Client: The target is a DUF4232 domain-containing protein from Streptosporangiaceae.

Target sequence: MRLEKTTIKAAVAVTFGVAVVSFSATASATVSAAHRAPETPAVVCGPGYKVQRQAAFSGGVAYLLYNAGKQNACAVTFKTTKVGTRTLVWSAVDVKGAGVMKNEEITPLHTVPVYHAAPTGSWVKFSGGTKTADSGGGYEQIK

Starting minibinder: DDPANPKSEDEYYRVYRRGNRNTREINRLAADDPAAARRRARRLYYRYRRYARLAKRRGNERAYYMYSSMAQIMKKEASA

Structure prediction before any mutation:
Amino acid sequence: MRLEKTTIKAAVAVTFGVAVVSFSATASATVSAAHRAPETPAVVCGPGYKVQRQAAFSGGVAYLLYNAGKQNACAVTFKTTKVGTRTLVWSAVDVKGAGVMKNEEITPLHTVPVYHAAPTGSWVKFSGGTKTADSGGGYEQIK
Amino acid sequence: DDPANPKSEDEYYRVYRRGNRNTREINRLAADDPAAARRRARRLYYRYRRYARLAKRRGNERAYYMYSSMAQIMKKEASA
Repeated sequence: MRLEKTTIKAAVAVTFGVAVVSFSATASATVSAAHRAPETPAVVCGPGYKVQRQAAFSGGVAYLLYNAGKQNACAVTFKTTKVGTRTLVWSAVDVKGAGVMKNEEITPLHTVPVYHAAPTGSWVKFSGGTKTADSGGGYEQIK
Repeated sequence: DDPANPKSEDEYYRVYRRGNRNTREINRLAADDPAAARRRARRLYYRYRRYARLAKRRGNERAYYMYSSMAQIMKKEASA
């Protein structure tokens, strides 16, 4: 199935509030997603980024990563369906009092990183999805 | 488009996508040529800082927050 670029912009006027039930890993334990794909969220975000939270939706997983040394957050969304086929995927990260950063793209695997400055102690929410499904997590303090 | 004063969702997406691409290029460049990565980050820092000041002067709070965040990211990259 091929995607049309123009249809995607209208579909991404975006809800952060509605989610299929998502279970965030609030512990600092590293998720073993790397075992299933050539790239991991940490590799995509770059050196020093570690997964803080994740949320599954129908067709993918949204990830929130943090680089404490740079005090930067990174959101990426990985597909679990239609892998290898170019479909629309998006990621967003919102730092309370400092606005939202969001990116969408038609991709076979995952979004490019969405970066947002996040000083230690910032309240951060994240989300990601496709045009028909999404998930994420509400404001939690970055440690 | 005036990137220092985006007014529509489309304009914001174009600015954001360009900014995200620049950050990714810097991260990639840092592996091969860290000094060049720092120089590019410094140039972007000053540009984003200027755009944030213009946005603040114009009362465009959304653009102010966006460019302030992008400038902070580049500041960290420029000293990496």

Consultant: All structures and outcomes here are computed predictions, with nothing measured at the bench.

Client: The first trial puts E77Q into the binder. What happens?

Consultant: It is predicted to be harmful. Binder Glu77, on helix 3, lies against target Lys70 and forms a salt bridge with it. Glutamine has a similar shape but no charge, which may explain why the variant has no reliable placement on the target.

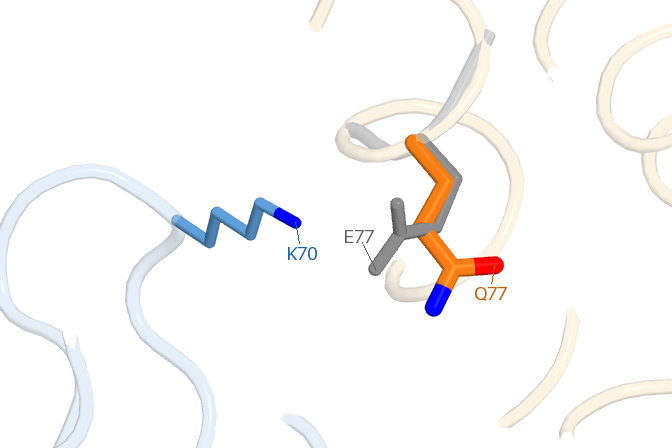
E77Q laid onto the earlier pose near target Lys70, with the old side chain gray, the new one orange and target residues blue. In every panel, a dashed line is a polar contact in that particular model; the text counts only contacts that most of the models share.

Client: What about Y16F+N20S+S69L+K76R?

Consultant: The set is predicted to be harmful. In the starting design, binder Asn20 hydrogen-bonds to the backbone of target Pro113, and binder Ser69 to target His116 and the Ala117 backbone. Serine at 20 may fall short, and leucine's side chain cannot hydrogen-bond, but the variant's pose is uncertain and no single mutation can be blamed.

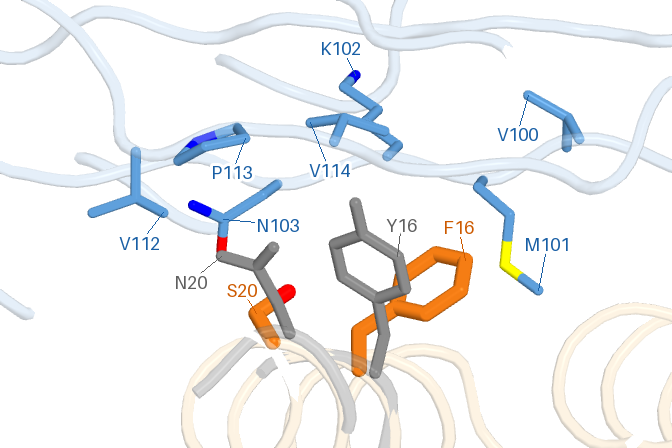
Y16F+N20S on the earlier pose, with target Val100 to Asn103 and Val112 to Val114.

Client: How does I73L fare?

Consultant: The prediction is that it is harmful. Binder Ile73, on helix 3, nestles against target strand residues Asn72, Tyr115, His116 and Ala117. Leucine is just as hydrophobic but branches farther from the backbone. No convincing complex emerges, suggesting that shape matters here.

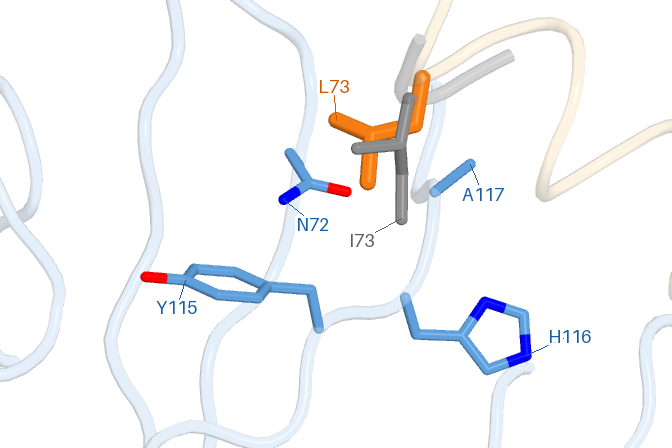
I73L beside target Asn72, Tyr115, His116 and Ala117.

Client: And Y16R+N20R+T23Y+S69N?

Consultant: Together they are predicted to be harmful. On helix 1, binder Tyr16 covers target Met101 to Asn103 and Val114, while binder Thr23 meets target Tyr115. Two long, charged arginines and an added ring might crowd these strands, though without a dependable pose that is conjecture.

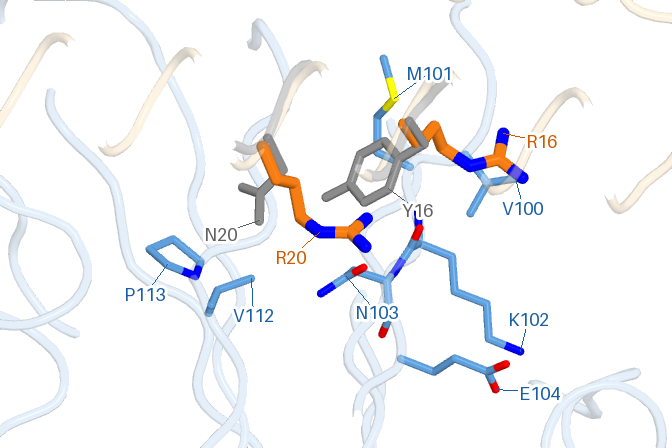
Y16R+N20R on the earlier pose, with target Val100 to Glu104, Val112 and Pro113.

Client: What does M66W do?

Consultant: It comes out as harmful in the predictions. Binder Met66, on helix 3, rests on target Met101. A large, rigid indole may not fit where flexible methionine does, and the variant cannot be placed with confidence.

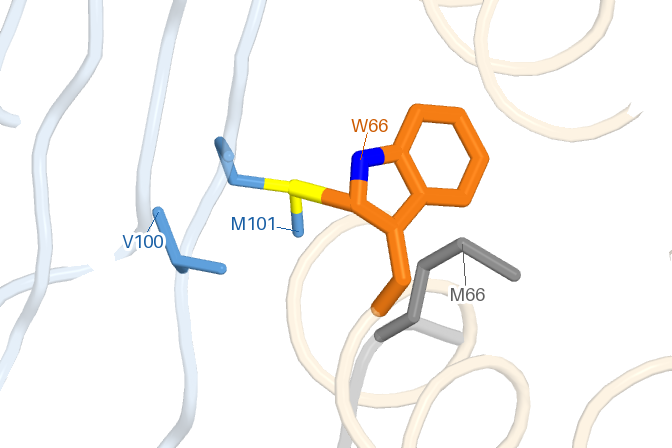
M66W near target Val100 and Met101.

Client: How about T23I+S69N+I73F+K76Y?

Consultant: This trial is predicted to be harmful, so the start remains the running best. It enlarges binder Thr23, Ser69 and Ile73, which all meet the target strand from Tyr115 to Ala117, and replaces binder Lys76 beside target Lys70. Crowding is plausible, but there is no trustworthy pose to show it.

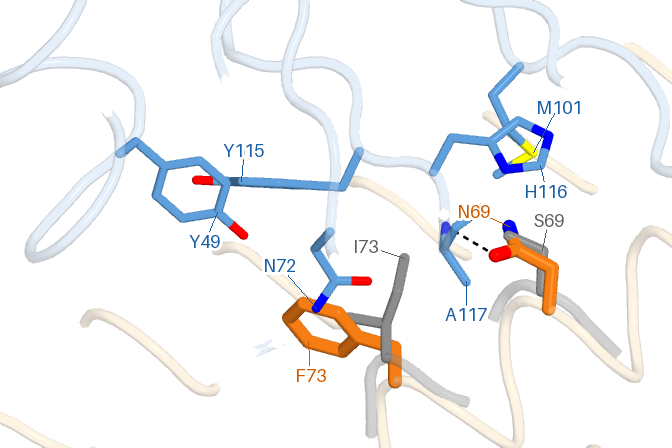
S69N+I73F with target Tyr49, Asn72, Met101 and Tyr115 to Ala117.

Client: What comes of Y13K+Y16M+D32I+S69N?

Consultant: That combination is predicted to be very helpful, and it becomes the running best. Binder Tyr13 leaned on target Lys102, whereas Lys13 forms a salt bridge with target Glu104. Binder Met16 retains the contacts with target Met101 and Lys102. Binder Asn69 keeps serine's hydrogen bonds and adds packing against target His116. Position 32 has no lasting contact either way.

Binder Asn20 also trades its bond to target Pro113 for bonds to the backbones of target Lys102 and Tyr115. Charge pairing and a closer fit along the strands probably contribute, but the credit belongs to the set, and all four mutations carry forward.

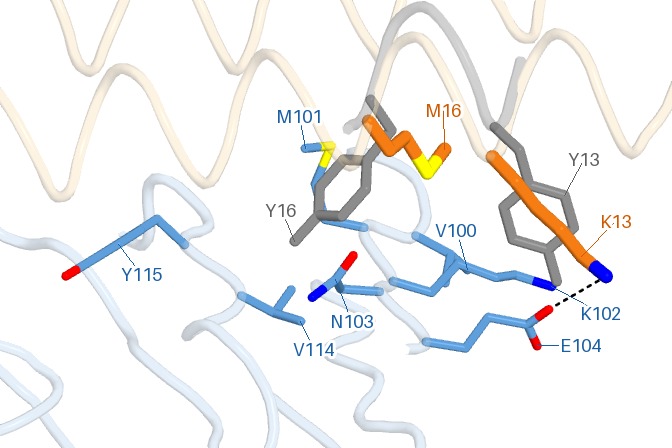
Y13K+Y16M with target Val100 to Glu104, Val114 and Tyr115.

Client: On that design, what does N27I do?

Consultant: It is predicted to be very harmful. Binder Asn27, on helix 1, hydrogen-bonds to target Lys70. Isoleucine cannot, and the binder adopts a different pose with Ile27 against target Ile106. The amide may help set the binder's orientation.

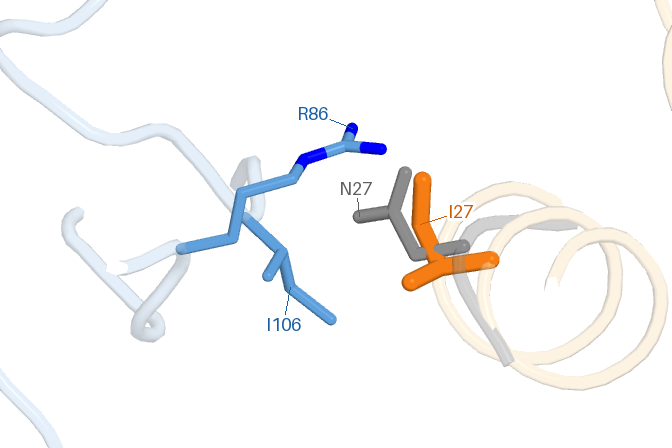
N27I with the old binder laid onto the new pose, near target Arg86 and Ile106.

Client: And M16Q+Y65K+Y67F+N69A?

Consultant: The predicted effect is harmful. Binder Ala69 loses the hydrogen bonds to target His116 and Ala117, a plausible cause. Binder Gln16 bonds to the backbone of target Lys102 while binder Asn20 stops doing so. Binder Lys65 touches target Gly97 as well as Ala98, and position 67 stays out of the interface.

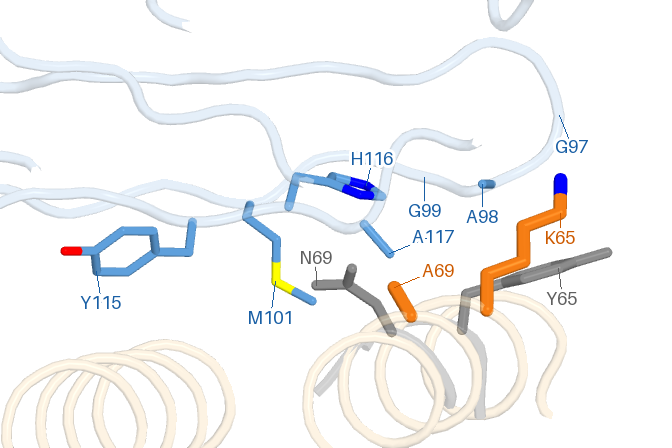
Y65K+N69A with target Gly97 to Gly99, Met101 and Tyr115 to Ala117.

Client: What is the outcome for T23W?

Consultant: Very harmful, according to the predictions. Binder Thr23 sits against target Tyr115, but Trp23 instead meets target Met1, Leu3 and Lys5. The binder shifts, and its Met16 and Asn20 let go of target Lys102. The indole is probably too large for the original site.

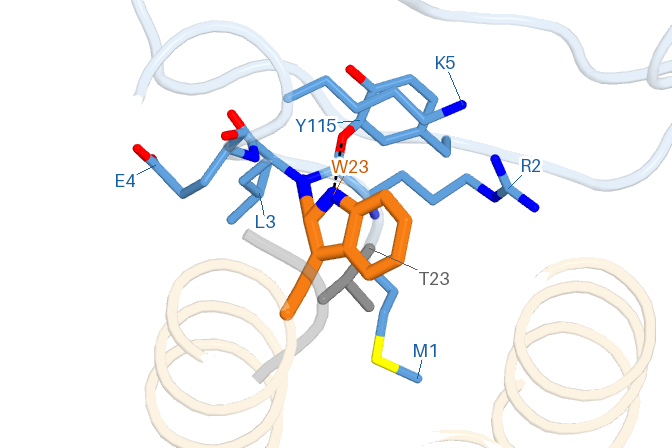
T23W with the old binder laid onto the new pose, showing target Met1 to Lys5 and Tyr115.

Client: How does R17Q compare?

Consultant: It is predicted to be harmful. Binder Arg17, on helix 1, pairs with target Glu105, while Gln17 hydrogen-bonds to the backbone of target Glu104. Positive charge seems preferable beside these two acidic residues.

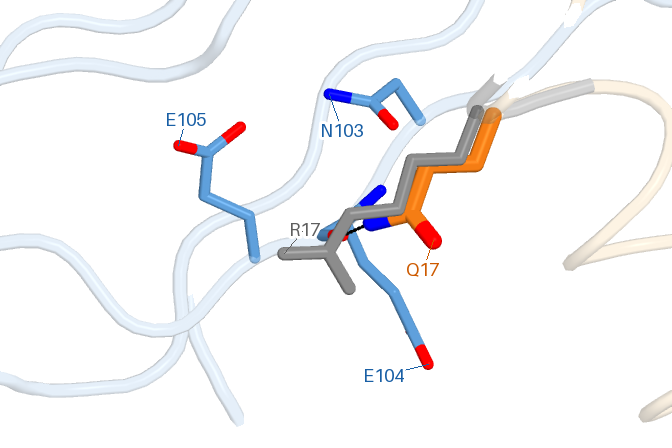
R17Q beside target Asn103, Glu104 and Glu105.

Client: What about M16Y+R21Y+T23I+M66L?

Consultant: These are predicted to be harmful as a group. Binder Arg21 had a salt bridge to target Glu105 and touched Val112, and tyrosine keeps neither. Binder Tyr16 gains a bond to the backbone of target Val100, but binder Asn20 loses its hold on target Val114 and Tyr115. Contacts at binder positions 23 and 66 change little. The losses apparently outweigh the gain.

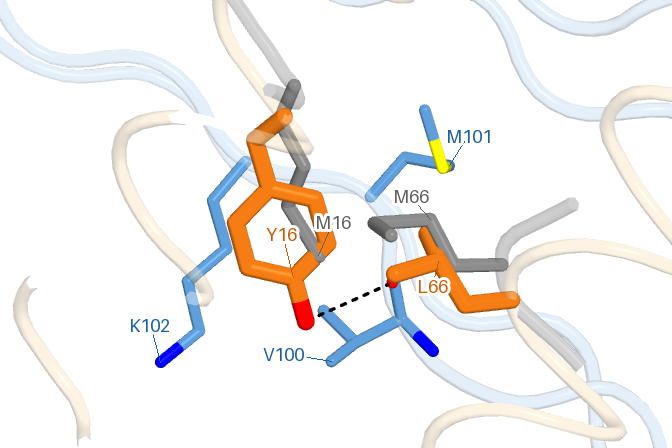
M16Y+M66L with target Val100, Met101 and Lys102.

Client: And E77L?

Consultant: This mutation is predicted to be very harmful. Leucine cannot replace binder Glu77's salt bridge to target Lys70, and no credible pose results. Since glutamine also lost ground, the negative charge is probably what counts.

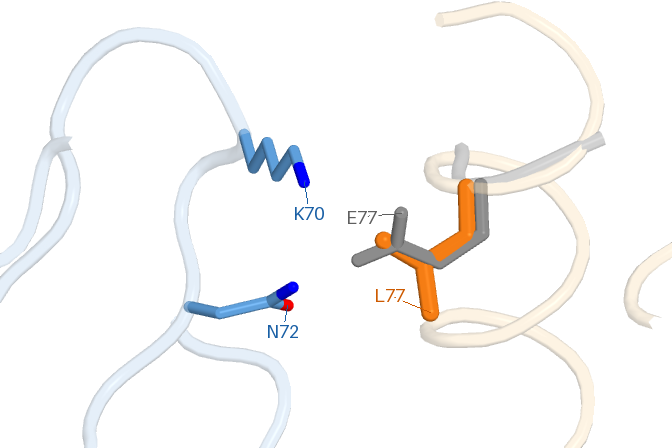
E77L on the earlier pose, near target Lys70 and Asn72.

Client: What does Y65K do alone?

Consultant: It is predicted to be helpful and joins the running best. Binder Tyr65, on helix 3, rested on target Ala98. Lysine keeps that contact and adds a hydrogen bond to the backbone of target Gly97, in a loop, which likely explains the gain. Its earlier appearance in a harmful set shows how companions can mask a useful mutation.

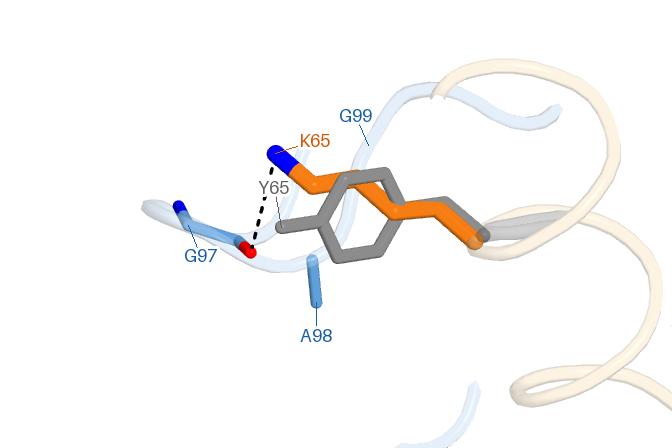
Y65K beside target Gly97, Ala98 and Gly99.

Client: How does K76Q fare?

Consultant: It is predicted to be harmless, leaving things about level, and is not carried forward. Binder Lys76 only grazes target Lys70. Gln76 sits more firmly against it, and binder Ile73 picks up target Asn72, without evident benefit.

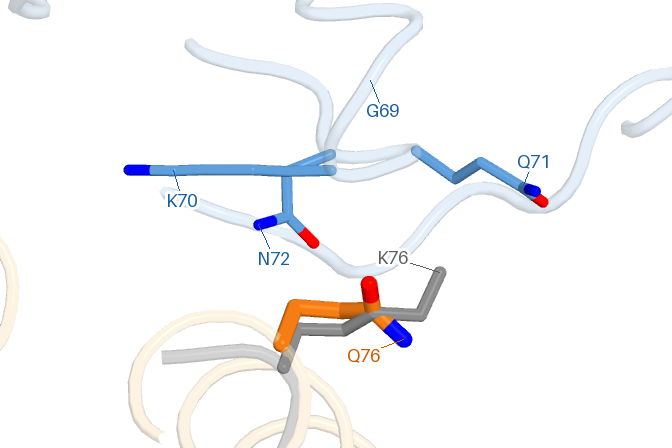
K76Q with target Gly69, Lys70, Gln71 and Asn72.

Client: And R21P+R28E+M70H+K76R?

Consultant: The predictions rate that as very harmful. Binder Pro21 loses the salt bridge to target Glu105, and binder His70 only brushes target Met101, where methionine packed. Binder positions 28 and 76 had little contact to lose. The pose moves, separating binder Glu9 and Asn20 from target Lys102. Proline may also distort helix 1, though its effect is not isolated.

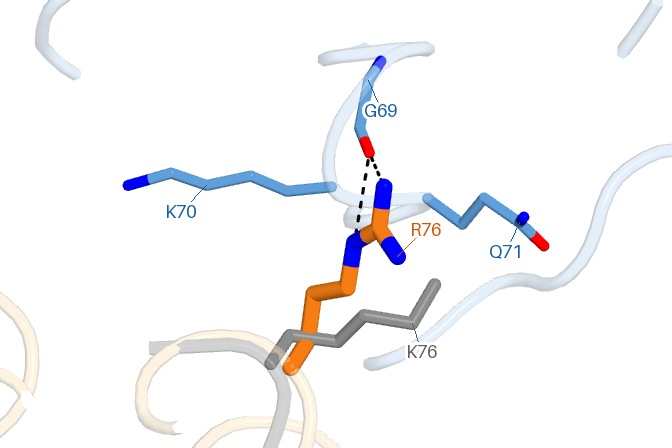
K76R near target Gly69, Lys70 and Gln71.

Client: What happens with I73F alone?

Consultant: It is predicted to be very harmful. Binder Ile73 fits against target Tyr115, His116 and Ala117, and the phenylalanine variant finds no reliable pose. Taken with the leucine result, this suggests a site suited to isoleucine's compact, beta-branched shape.

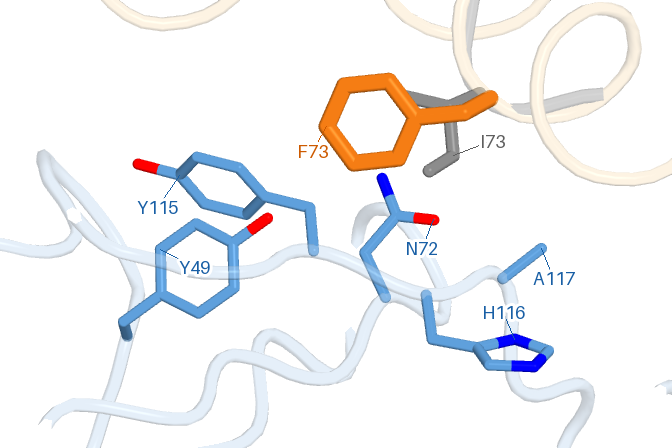
I73F with target Tyr49, Asn72 and Tyr115 to Ala117.

Client: How about K13H+R24V+N69T+Q72W?

Consultant: The set is predicted to be harmless but no improvement, so the running best stands. Binder His13 gives up the salt bridge to target Glu104, and binder Asn20 and Asn27 each lose a hydrogen bond. However, binder Trp72 extends from target Ala117 to Gln71, Asn72 and Pro119, and binder Val24 adds target Tyr115 to its Pro113 contact. Binder Thr69 preserves asparagine's hydrogen bonds. Gains and losses may cancel.

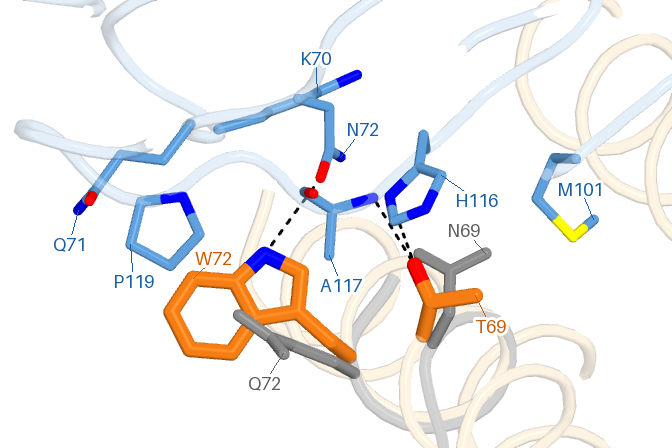
N69T+Q72W with target Lys70 to Asn72, Met101, His116, Ala117 and Pro119.

Client: And N27R?

Consultant: A very harmful effect is predicted. In the running best, binder Asn27 hydrogen-bonds to target Lys70 and Tyr115. Arginine is longer and would bring positive charge toward that lysine, and the variant's placement is uncertain. With isoleucine also disfavored, a small polar side chain seems to suit this position.

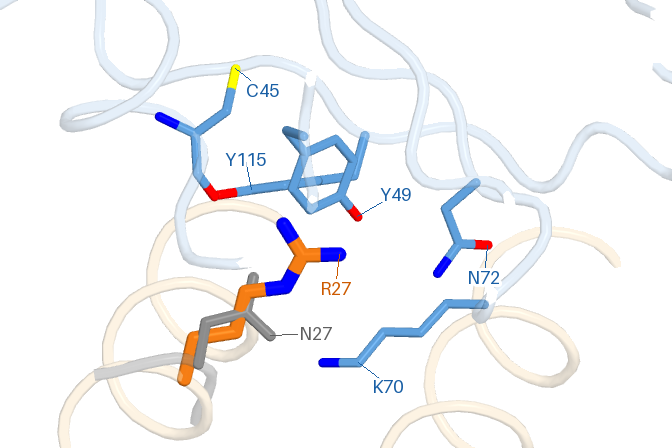
N27R on the earlier pose, with target Cys45, Tyr49, Lys70, Asn72 and Tyr115.

Client: Which design is best overall?

Consultant: The one carrying Y13K+Y16M+D32I+Y65K+S69N, which is predicted to be far better than the start.

Its sequence: DDPANPKSEDEYKRVMRRGNRNTREINRLAAIDPAAARRRARRLYYRYRRYARLAKRRGNERAYKMYSNMAQIMKKEASA

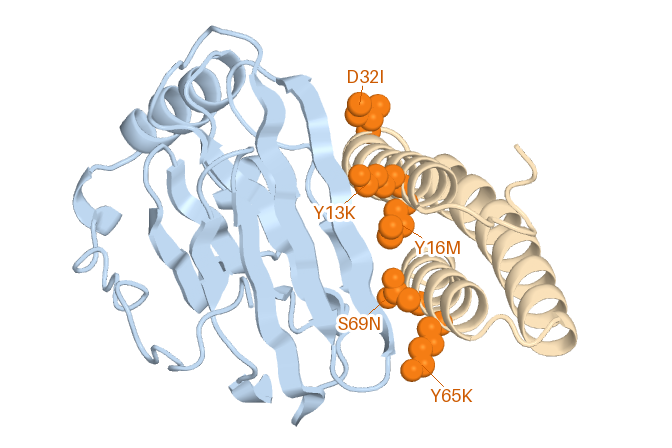
The whole final complex, with the target pale blue, the binder pale orange and side chains that differ from the start as orange spheres.

Client: So what does this target want from a binder?

Consultant: The predictions favor two helices lying against its strands, with closely fitted packing and hydrogen bonds. On the binder, that means isoleucine at 73, a small residue such as threonine at 23, and methionines at 16 and 70 against target Met101. Short polar side chains suit binder positions 20, 27 and 69, and lysine at 65 reaches the backbone of target Gly97.

They also favor matched charges: binder Glu77 opposite target Lys70, and binder Lys13, Arg17 and Arg21 near target Glu104 and Glu105. The preferences at 13, 16, 20, 21, 69 and 70 are less certain because they rest on combined mutations, and position 76 tolerates glutamine. The predictions argue against neutralizing binder Glu77 or Arg17, replacing Asn27 with a hydrophobic or long cationic residue, reshaping Ile73, or putting tryptophan at 23 or 66.